Student: The target is the PH domain of Arabidopsis thaliana oxysterol-binding protein-related protein 2B: GRSVAGILYKWTNYGKGWRSRWFLLRDGILSYSKIRRPENVNLLSPSDDLRLIGDISTDRLLRMKSCSGRSRRKHHKNIGIVHLKVSSYRESKSDHRKFYIFTATKTLHLRTDSRSDRAAWLQALASTRG

The starting minibinder is: MLTEEEKELLKALQKRAESEEELEEVEEMFDVYRFVKNRPGGEPLVKFIKAIAEGKDVSDHYKEVLKLKVKFMKKFIEEEEKNQ

Predicted structure:
């Protein structure tokens, strides 16, 4: 199916705060990366069945420099992945914008801009798991 | 205050990390270890985390451990949310 993408805030211990990350849900895999130069986000082709969640306008997003099909620097690879068939998720009870994704080895603490954006992501995650 | 056993486990886990993202995962695993090692039912998760620190293949335990991790992480998150 349908791909889903958008900006989520991910908690990072080393940054001691919420950091914006680009998230893509496709074929049962949720992947995420740093937003280096958001200028290329507006160039994303809707040629595939791609749903965008949340505000990705130029005002919200800094331009993102596009990397070639292969990374030129191995140290800038910050892509993480989650295989949804071996994951679980939970809404936060205390923050209507926050949710968690668990795997056996990691816990993603994620936040959206709104309750409705969180609901959209959780619905997308539930639809992918079946 | 970390015990010597805890310091050794953390060092072993940190050696497995090849990126900042993986280092955050390792440190979360260590926090989970400290949370569950003194709780009934935490033993399989402790064993899993130690196996990762030793570089062993843990794929056979992934689904069982996920269930345990979710159970304990719910408790951990509830305690964190009380302190907000």
């Amino acid at each position: 199916g349908r791909s889903v993408a958008g900006i989520l805030y991910k908690w990072t211990n080393y940054g001691k705060g919420w950091r914006s990350r680009w998230f893509l849900l496709r074929d049962g895999i949720l992947s995420y990366s740093k937003i280096r130069r958001p200028e290329n986000v507006n160039l994303l082709s809707p040629s595939d069945d791609l749903r965008l969640i949340g505000d990705i306008s130029t005002d919200r997003l800094l331009r993102m420099k596009s990397c070639s099909g292969r990374s030129r620097r191995k140290h800038h690879k910050n892509i993480g992945i989650v295989h949804l068939k071996v994951s679980s998720y939970r809404e936060s009870k205390s923050d209507h914008r926050k949710f968690y994704i668990f795997t056996a080895t990691k816990t993603l603490h994620l936040r959206t801009d709104s309750r409705s954006d969180r609901a959209a992501w959780l619905q997308a995650l539930a639809s992918t798991r079946g | 205050m970390l015990t010597e056993e805890e310091k050794e486990l953390l060092k072993a886990l940190q050696k497995r990390a090849e990126s900042e993202e993986e280092l955050e995962e390792v440190e979360e695993m260590f926090d989970v270890y400290r949370f569950v090692k003194n709780r009934p039912g935490g033993e399989p998760l402790v064993k899993f985390i130690k196996a990762i620190a030793e570089g062993k293949d843990v794929s056979d335990h992934y689904k069982e451990v996920l269930k345990l991790k979710v159970k304990f992480m719910k408790k951990f998150i509830e305690e964190e949310e009380k302190n907000q």

Where do they meet?

Tutor: Binder helix 4, helped by Phe48 of helix 3, covers target Val86, Phe102 and the Thr103 to Lys106 loop. Helix 2 brings glutamates to target Lys10 and Lys106. All structures and outcomes here are computed predictions, not measured results. Each variant is compared with the template, the best design so far.

Student: In Glu21Trp/Glu24Gln/Ile77Val, both glutamates start in salt bridges with target Lys10, and Ile77 is the residue against target Tyr100 and Phe102. What happens?

Tutor: It ranks far lower, with no reliable binding position. Losing the charge pairs may matter, but the replacements cannot be judged separately.

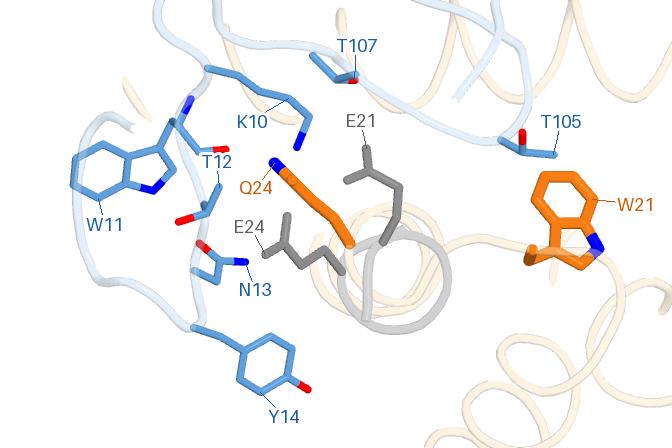
Glu21Trp/Glu24Gln on the template's pose near target Lys10 and Thr12, with old side chains gray, new ones orange and target residues blue. Dashes in these pictures mark polar contacts in a single prediction; the text counts only contacts that most of the models share.

Student: Binder Lys69 hydrogen-bonds to target Thr107 and the backbone of Thr103 and Lys106. What about Lys69Asn?

Tutor: The calculation strongly disfavors it and leaves the placement uncertain. Asparagine is probably too short to reach those partners.

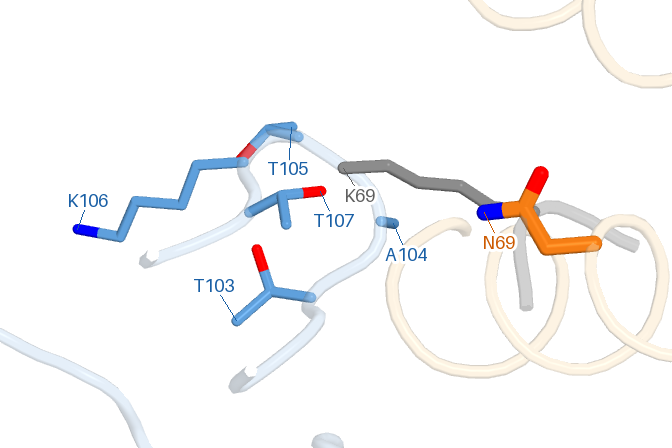
Lys69Asn on the template's pose, beside target Thr103 to Thr107.

Student: And Glu20Val, in helix 2, where the glutamate has no stable target contact?

Tutor: It is computed to be highly unfavorable, without a dependable pose. The contacts do not explain this.

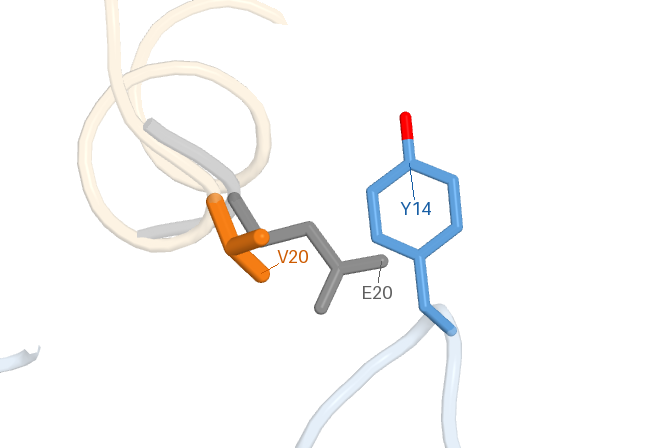
Glu20Val on the template's pose, near target Tyr14.

Student: Leu66Met/Lys69Glu/Met73Arg changes Lys69 and two residues lying against target Phe102. How does it rank?

Tutor: Far lower, with no settled complex. Glutamate cannot donate hydrogen bonds to backbone carbonyls as lysine can, which may contribute.

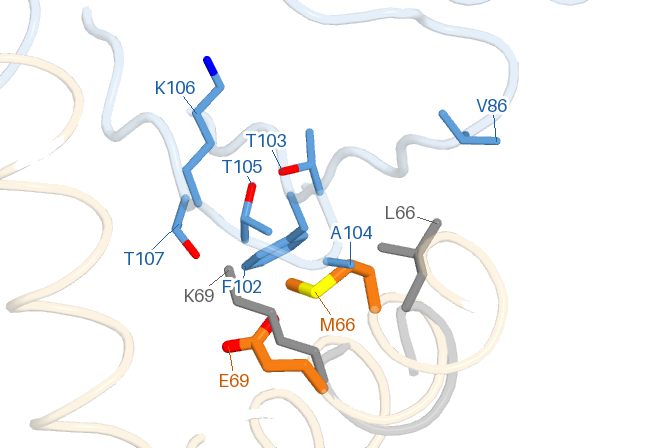
Leu66Met/Lys69Glu on the template's pose, with target Val86 and Phe102 to Thr107.

Student: What about Glu28Gln/Val70Asp? Glu28 grazes target Lys106 and Thr107, and Val70 rests on target Phe102.

Tutor: The pair is strongly disfavored, and its pose is unclear. Burying a carboxylate against an aromatic ring is a plausible cost.

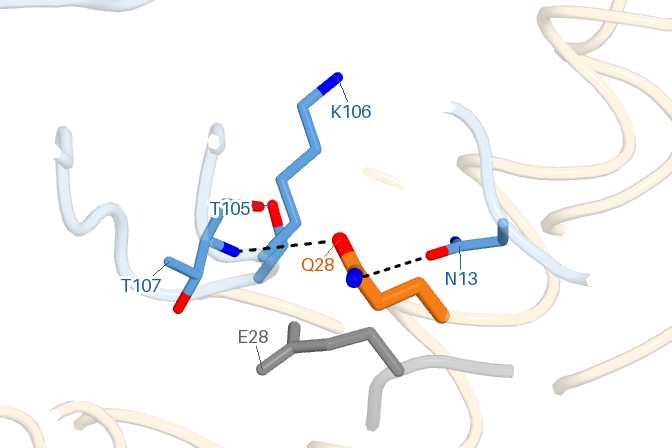
Glu28Gln near target Lys106 and Thr107.

Student: Glu27Met/Tyr62Pro/Met73His alters residues touching target Tyr14, the Val86, Ala104 and Thr105 patch, and Phe102, respectively. The result?

Tutor: It ranks lower, with no trustworthy placement. Proline lacks a backbone NH and may distort helix 4, though it is not isolated here.

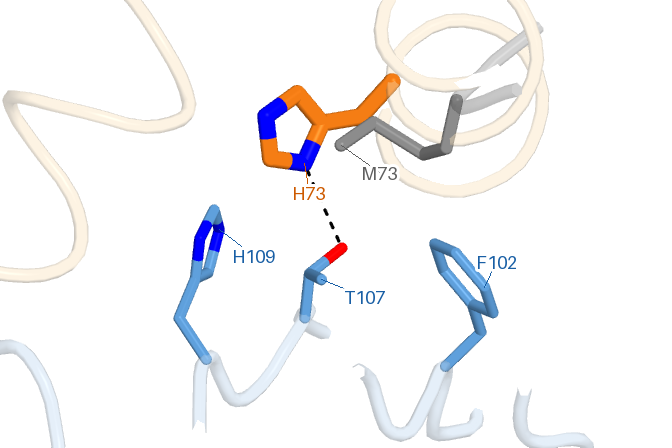
Met73His near target Phe102, Thr107 and His109.

Student: Binder Glu25 forms a salt bridge with target Lys106. How does Glu25Gln fare?

Tutor: It ranks higher and becomes the template. Gln25 lies against target Thr105 and Lys106, while binder Glu20 takes over from Glu27 at target Tyr14. A neutral amide may be easier to bury beside this loop, offsetting the lost salt bridge.

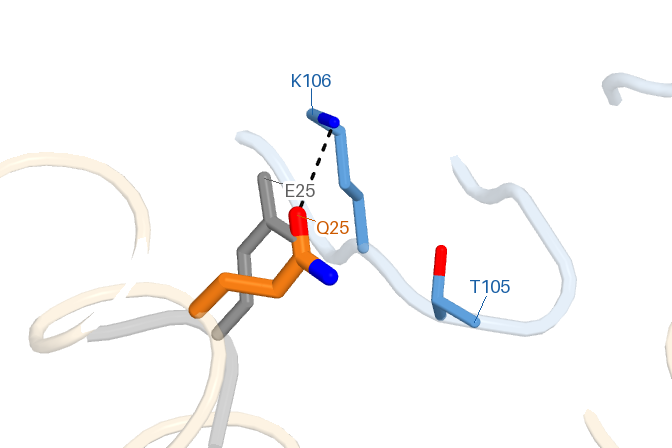
Glu25Gln beside target Thr105 and Lys106.

Student: Consider Phe48Tyr/Leu66Ala. Phe48 covers target Ala104 and Thr105; Leu66 meets target Val86, Ser87, Phe102 and Thr103.

Tutor: That is computed to be very unfavorable, with no clear docking position. Alanine could leave a hollow, and the added hydroxyl could disturb a close nonpolar fit.

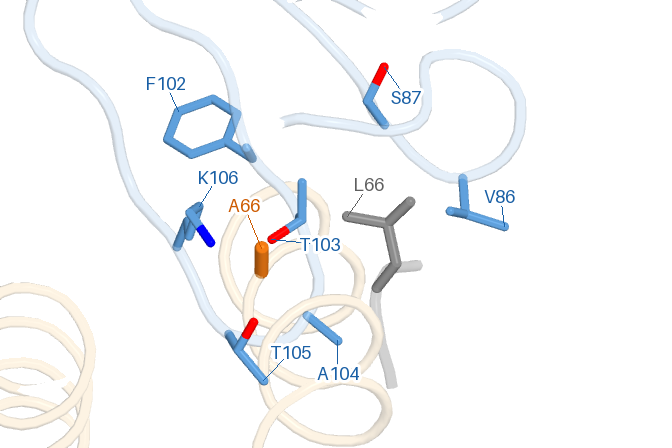
Leu66Ala on the template's pose, near target Val86, Ser87 and Phe102.

Student: And Lys69Ile/Lys74Pro? Lys69 bonds to the target loop, while Lys74 sits against the likewise positive target Arg90.

Tutor: The variant ranks much lower and has no reliable pose. Isoleucine's side chain cannot hydrogen-bond and proline may kink the helix, probably outweighing any relief of repulsion.

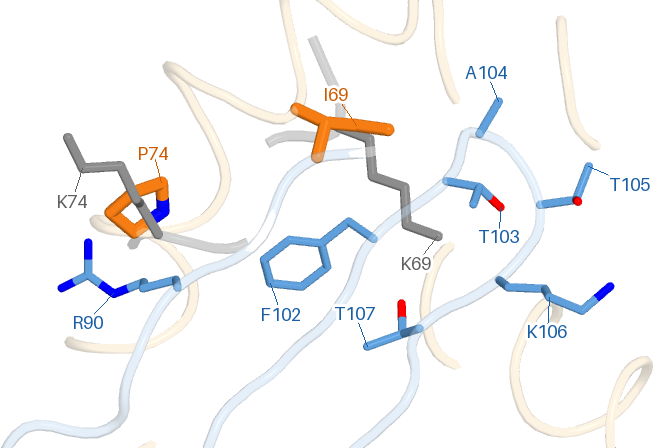
Lys69Ile/Lys74Pro on the template's pose, with target Arg90 and Phe102 to Thr107.

Student: Glu28 now hydrogen-bonds to the backbone of target Thr107, and Tyr62 touches target Ala104 and Thr105. What does Glu28Pro/Tyr62Asn do?

Tutor: The calculation disfavors it heavily and cannot place it with certainty. A proline within helix 2 and the loss of a broad aromatic surface could each be responsible.

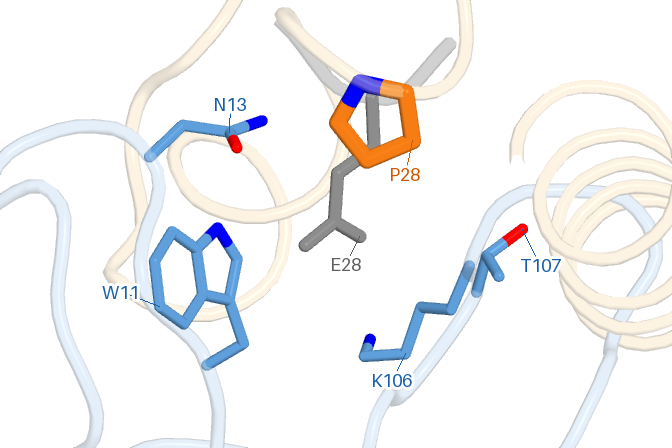
Glu28Pro on the template's pose, near target Lys106 and Thr107.

Student: What if Lys69His alone replaces the lysine bonded to target Thr103, Lys106 and Thr107?

Tutor: It ranks far lower, with an uncertain pose. Histidine can hydrogen-bond, but its shorter, stiffer side chain may fit poorly among this template's neighbors.

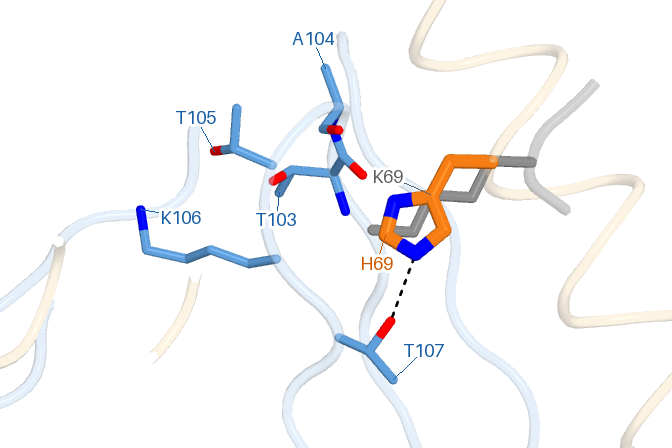
Lys69His beside target Thr103 to Thr107.

Student: In Met29Arg/Lys74Met, Met29 starts against target Thr105, and Lys74 against target Arg90. How does that go?

Tutor: It is strongly favored and becomes the template. Arg29 hydrogen-bonds to the backbone of target Thr105. Met74 lies against target Arg90 and Phe102, and binder Val70 also reaches that arginine, although a few contacts elsewhere drop away. Swapping charge repulsion for nonpolar contact likely helps, as may the new bond, but their shares are unknown.

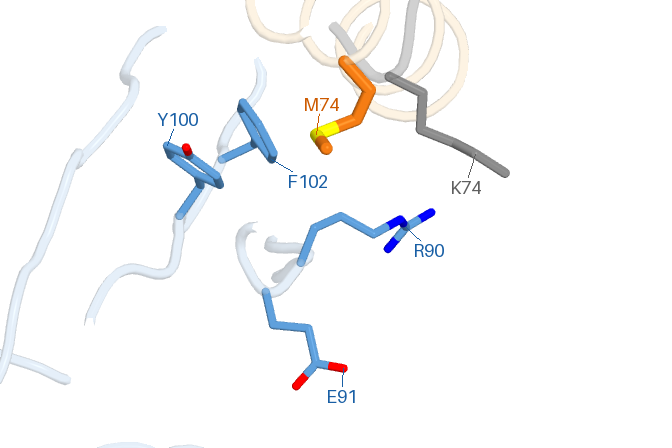
Lys74Met among target Arg90, Tyr100 and Phe102.

Student: What about Glu24Arg/Glu28Ala/Tyr62Thr? The old residues pair with target Lys10, bond to target Thr107, and cover target Ala104 and Thr105, respectively.

Tutor: It ranks far below the template, without a convincing pose. Arginine would put positive charge near target Lys10, and the smaller residues probably surrender contacts.

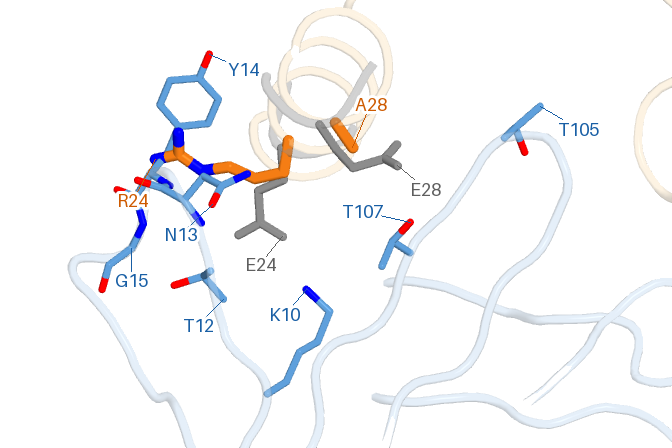
Glu24Arg/Glu28Ala on the template's pose, near target Lys10, Thr12 and Thr107.

Student: Val70 and Met73 both touch target Phe102, and Val70 also meets target Arg90. How does Val70Ala/Met73Tyr rank?

Tutor: Much lower, and its placement is unresolved. Alanine may leave a gap while tyrosine crowds the neighboring space.

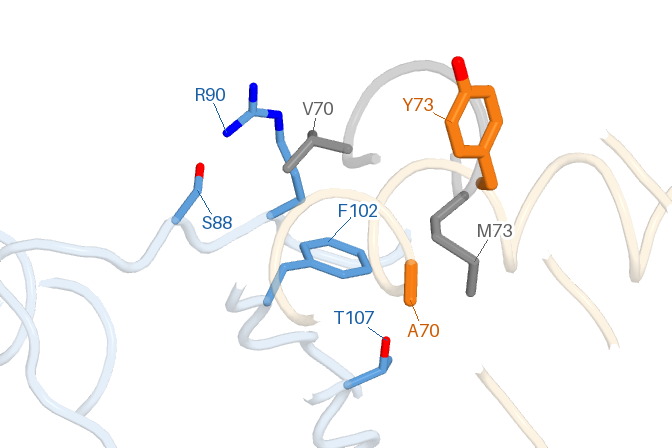
Val70Ala/Met73Tyr on the template's pose, near target Arg90 and Phe102.

Student: And Arg29Ile/Met73His, changing the backbone bond to target Thr105 and the contact with target Phe102?

Tutor: It is computed to be strongly unfavorable, with no dependable pose. Isoleucine cannot keep that bond, and a ring at 73 may fit badly.

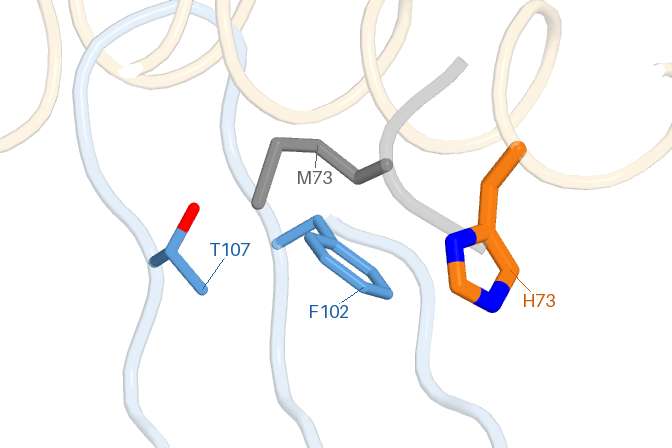
Met73His on the template's pose, near target Phe102 and Thr107.

Student: Take Gln14Arg/Lys69His/Met73Gly. Gln14, in helix 1, has no lasting target contact; Lys69 bonds to the target loop, and Met73 touches target Phe102.

Tutor: This variant is favored and becomes the template. His69 hydrogen-bonds to target Thr107 and the Thr103 backbone, and leans on target Phe102 and Lys106. Gly73 only brushes the target, and Arg14 makes no stable contact. Binder Glu28 switches its hydrogen bond to target His109.

Student: Yet Lys69His alone ranks far lower. Why the difference?

Tutor: Glycine, one helical turn away, may free room for the ring. That remains an inference, since Gln14Arg accompanies it and the template has also gained Met29Arg/Lys74Met.

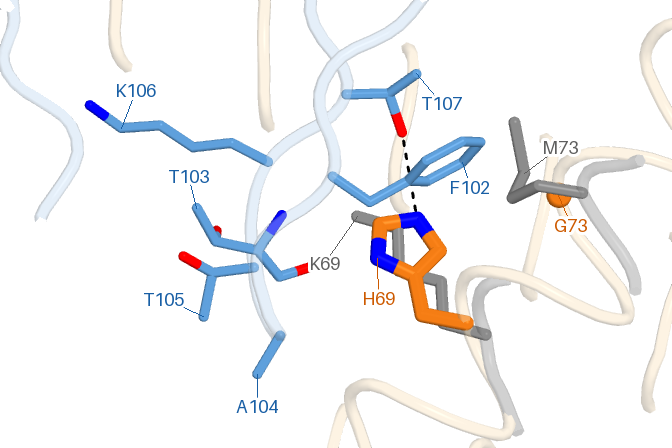
Lys69His/Met73Gly beside target Phe102 to Thr107.

Student: What about Phe48Tyr/Tyr62Leu/His69Tyr? Phe48 and Tyr62 cover target Ala104 and Thr105, Tyr62 also meets target Val86, and His69 has the contacts just described.

Tutor: It ranks far lower. Tyr48 gains a backbone hydrogen bond to target Ala104, but Leu62 touches only that alanine. Tyr69 keeps the bond to target Thr107 while losing target Phe102 and the Thr103 backbone. The new bond apparently cannot offset a poorer fit around the loop.

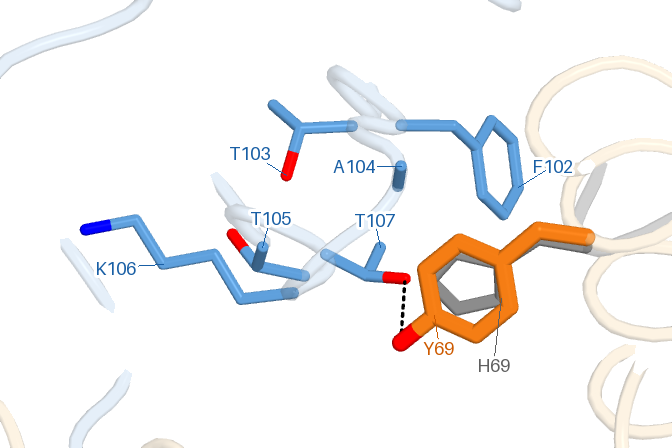
His69Tyr beside target Phe102 to Thr107.

Student: And Leu66Gln/Met74Glu/Glu78Lys? Leu66 touches target Val86, Ser87, Phe102 and Thr103, Met74 lies against target Arg90, Tyr100 and Phe102, and Glu78 skims target Lys93.

Tutor: The calculation strongly disfavors it, and the binder shifts. Gln66 retains only target Val86, Glu74 and Lys78 have no stable contacts, and binder Glu21 leaves target Lys10 for Arg36. Polar replacements probably undo the hydrophobic patch, even with an opposite charge offered to target Arg90.

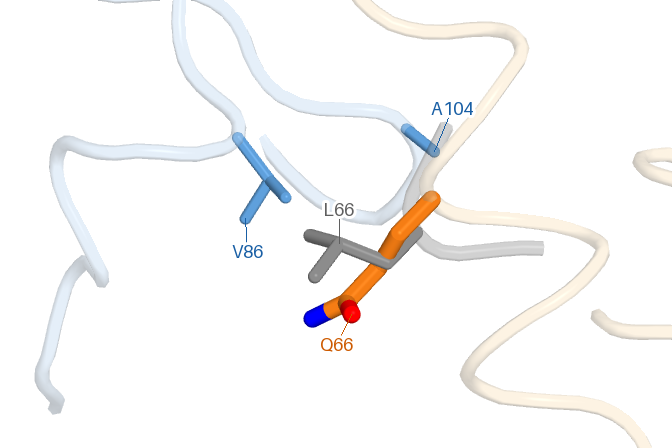
Leu66Gln near target Val86 and Ala104, with the old binder laid onto the new pose.

Student: Which design ranks highest overall?

Tutor: The one carrying Gln14Arg/Glu25Gln/Met29Arg/Lys69His/Met73Gly/Lys74Met. It ranks far above the start, with a confidently predicted interface: MLTEEEKELLKALRKRAESEEELEQVEERFDVYRFVKNRPGGEPLVKFIKAIAEGKDVSDHYKEVLKLHVKFGMKFIEEEEKNQ

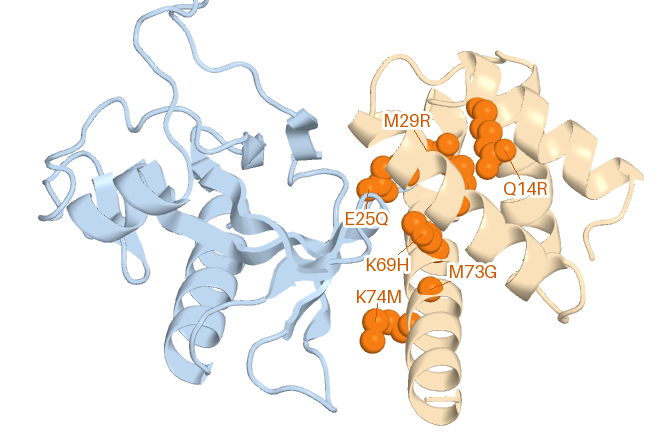
The final complex, target pale blue and binder pale orange, with side chains that differ from the start as orange spheres.

Student: So what does this target want from a binder?

Tutor: The predictions favor nonpolar side chains at binder positions 66, 70, 74 and 77, across target Val86, Arg90, Tyr100 and Phe102, with aromatic Phe48 and Tyr62 over target Ala104 and Thr105. Position 69 needs a well-fitting hydrogen-bond donor for the loop: lysine, or histidine in the design with Gly73.

On helix 2, they favor neutral Gln25 and charged Arg29 bonding to the target backbone, Glu21 pairing with target Lys10, Glu24 bonding to the backbone of target Asn13 and Tyr14, and Glu28 reaching target His109.

They argue against prolines within the interface helices, smaller or polar residues in the hydrophobic patch, rings or arginine at 73, and positive charge facing target Lys10 or Arg90. Most of that advice rests on combined replacements, so it is firmer for each patch than for any single residue.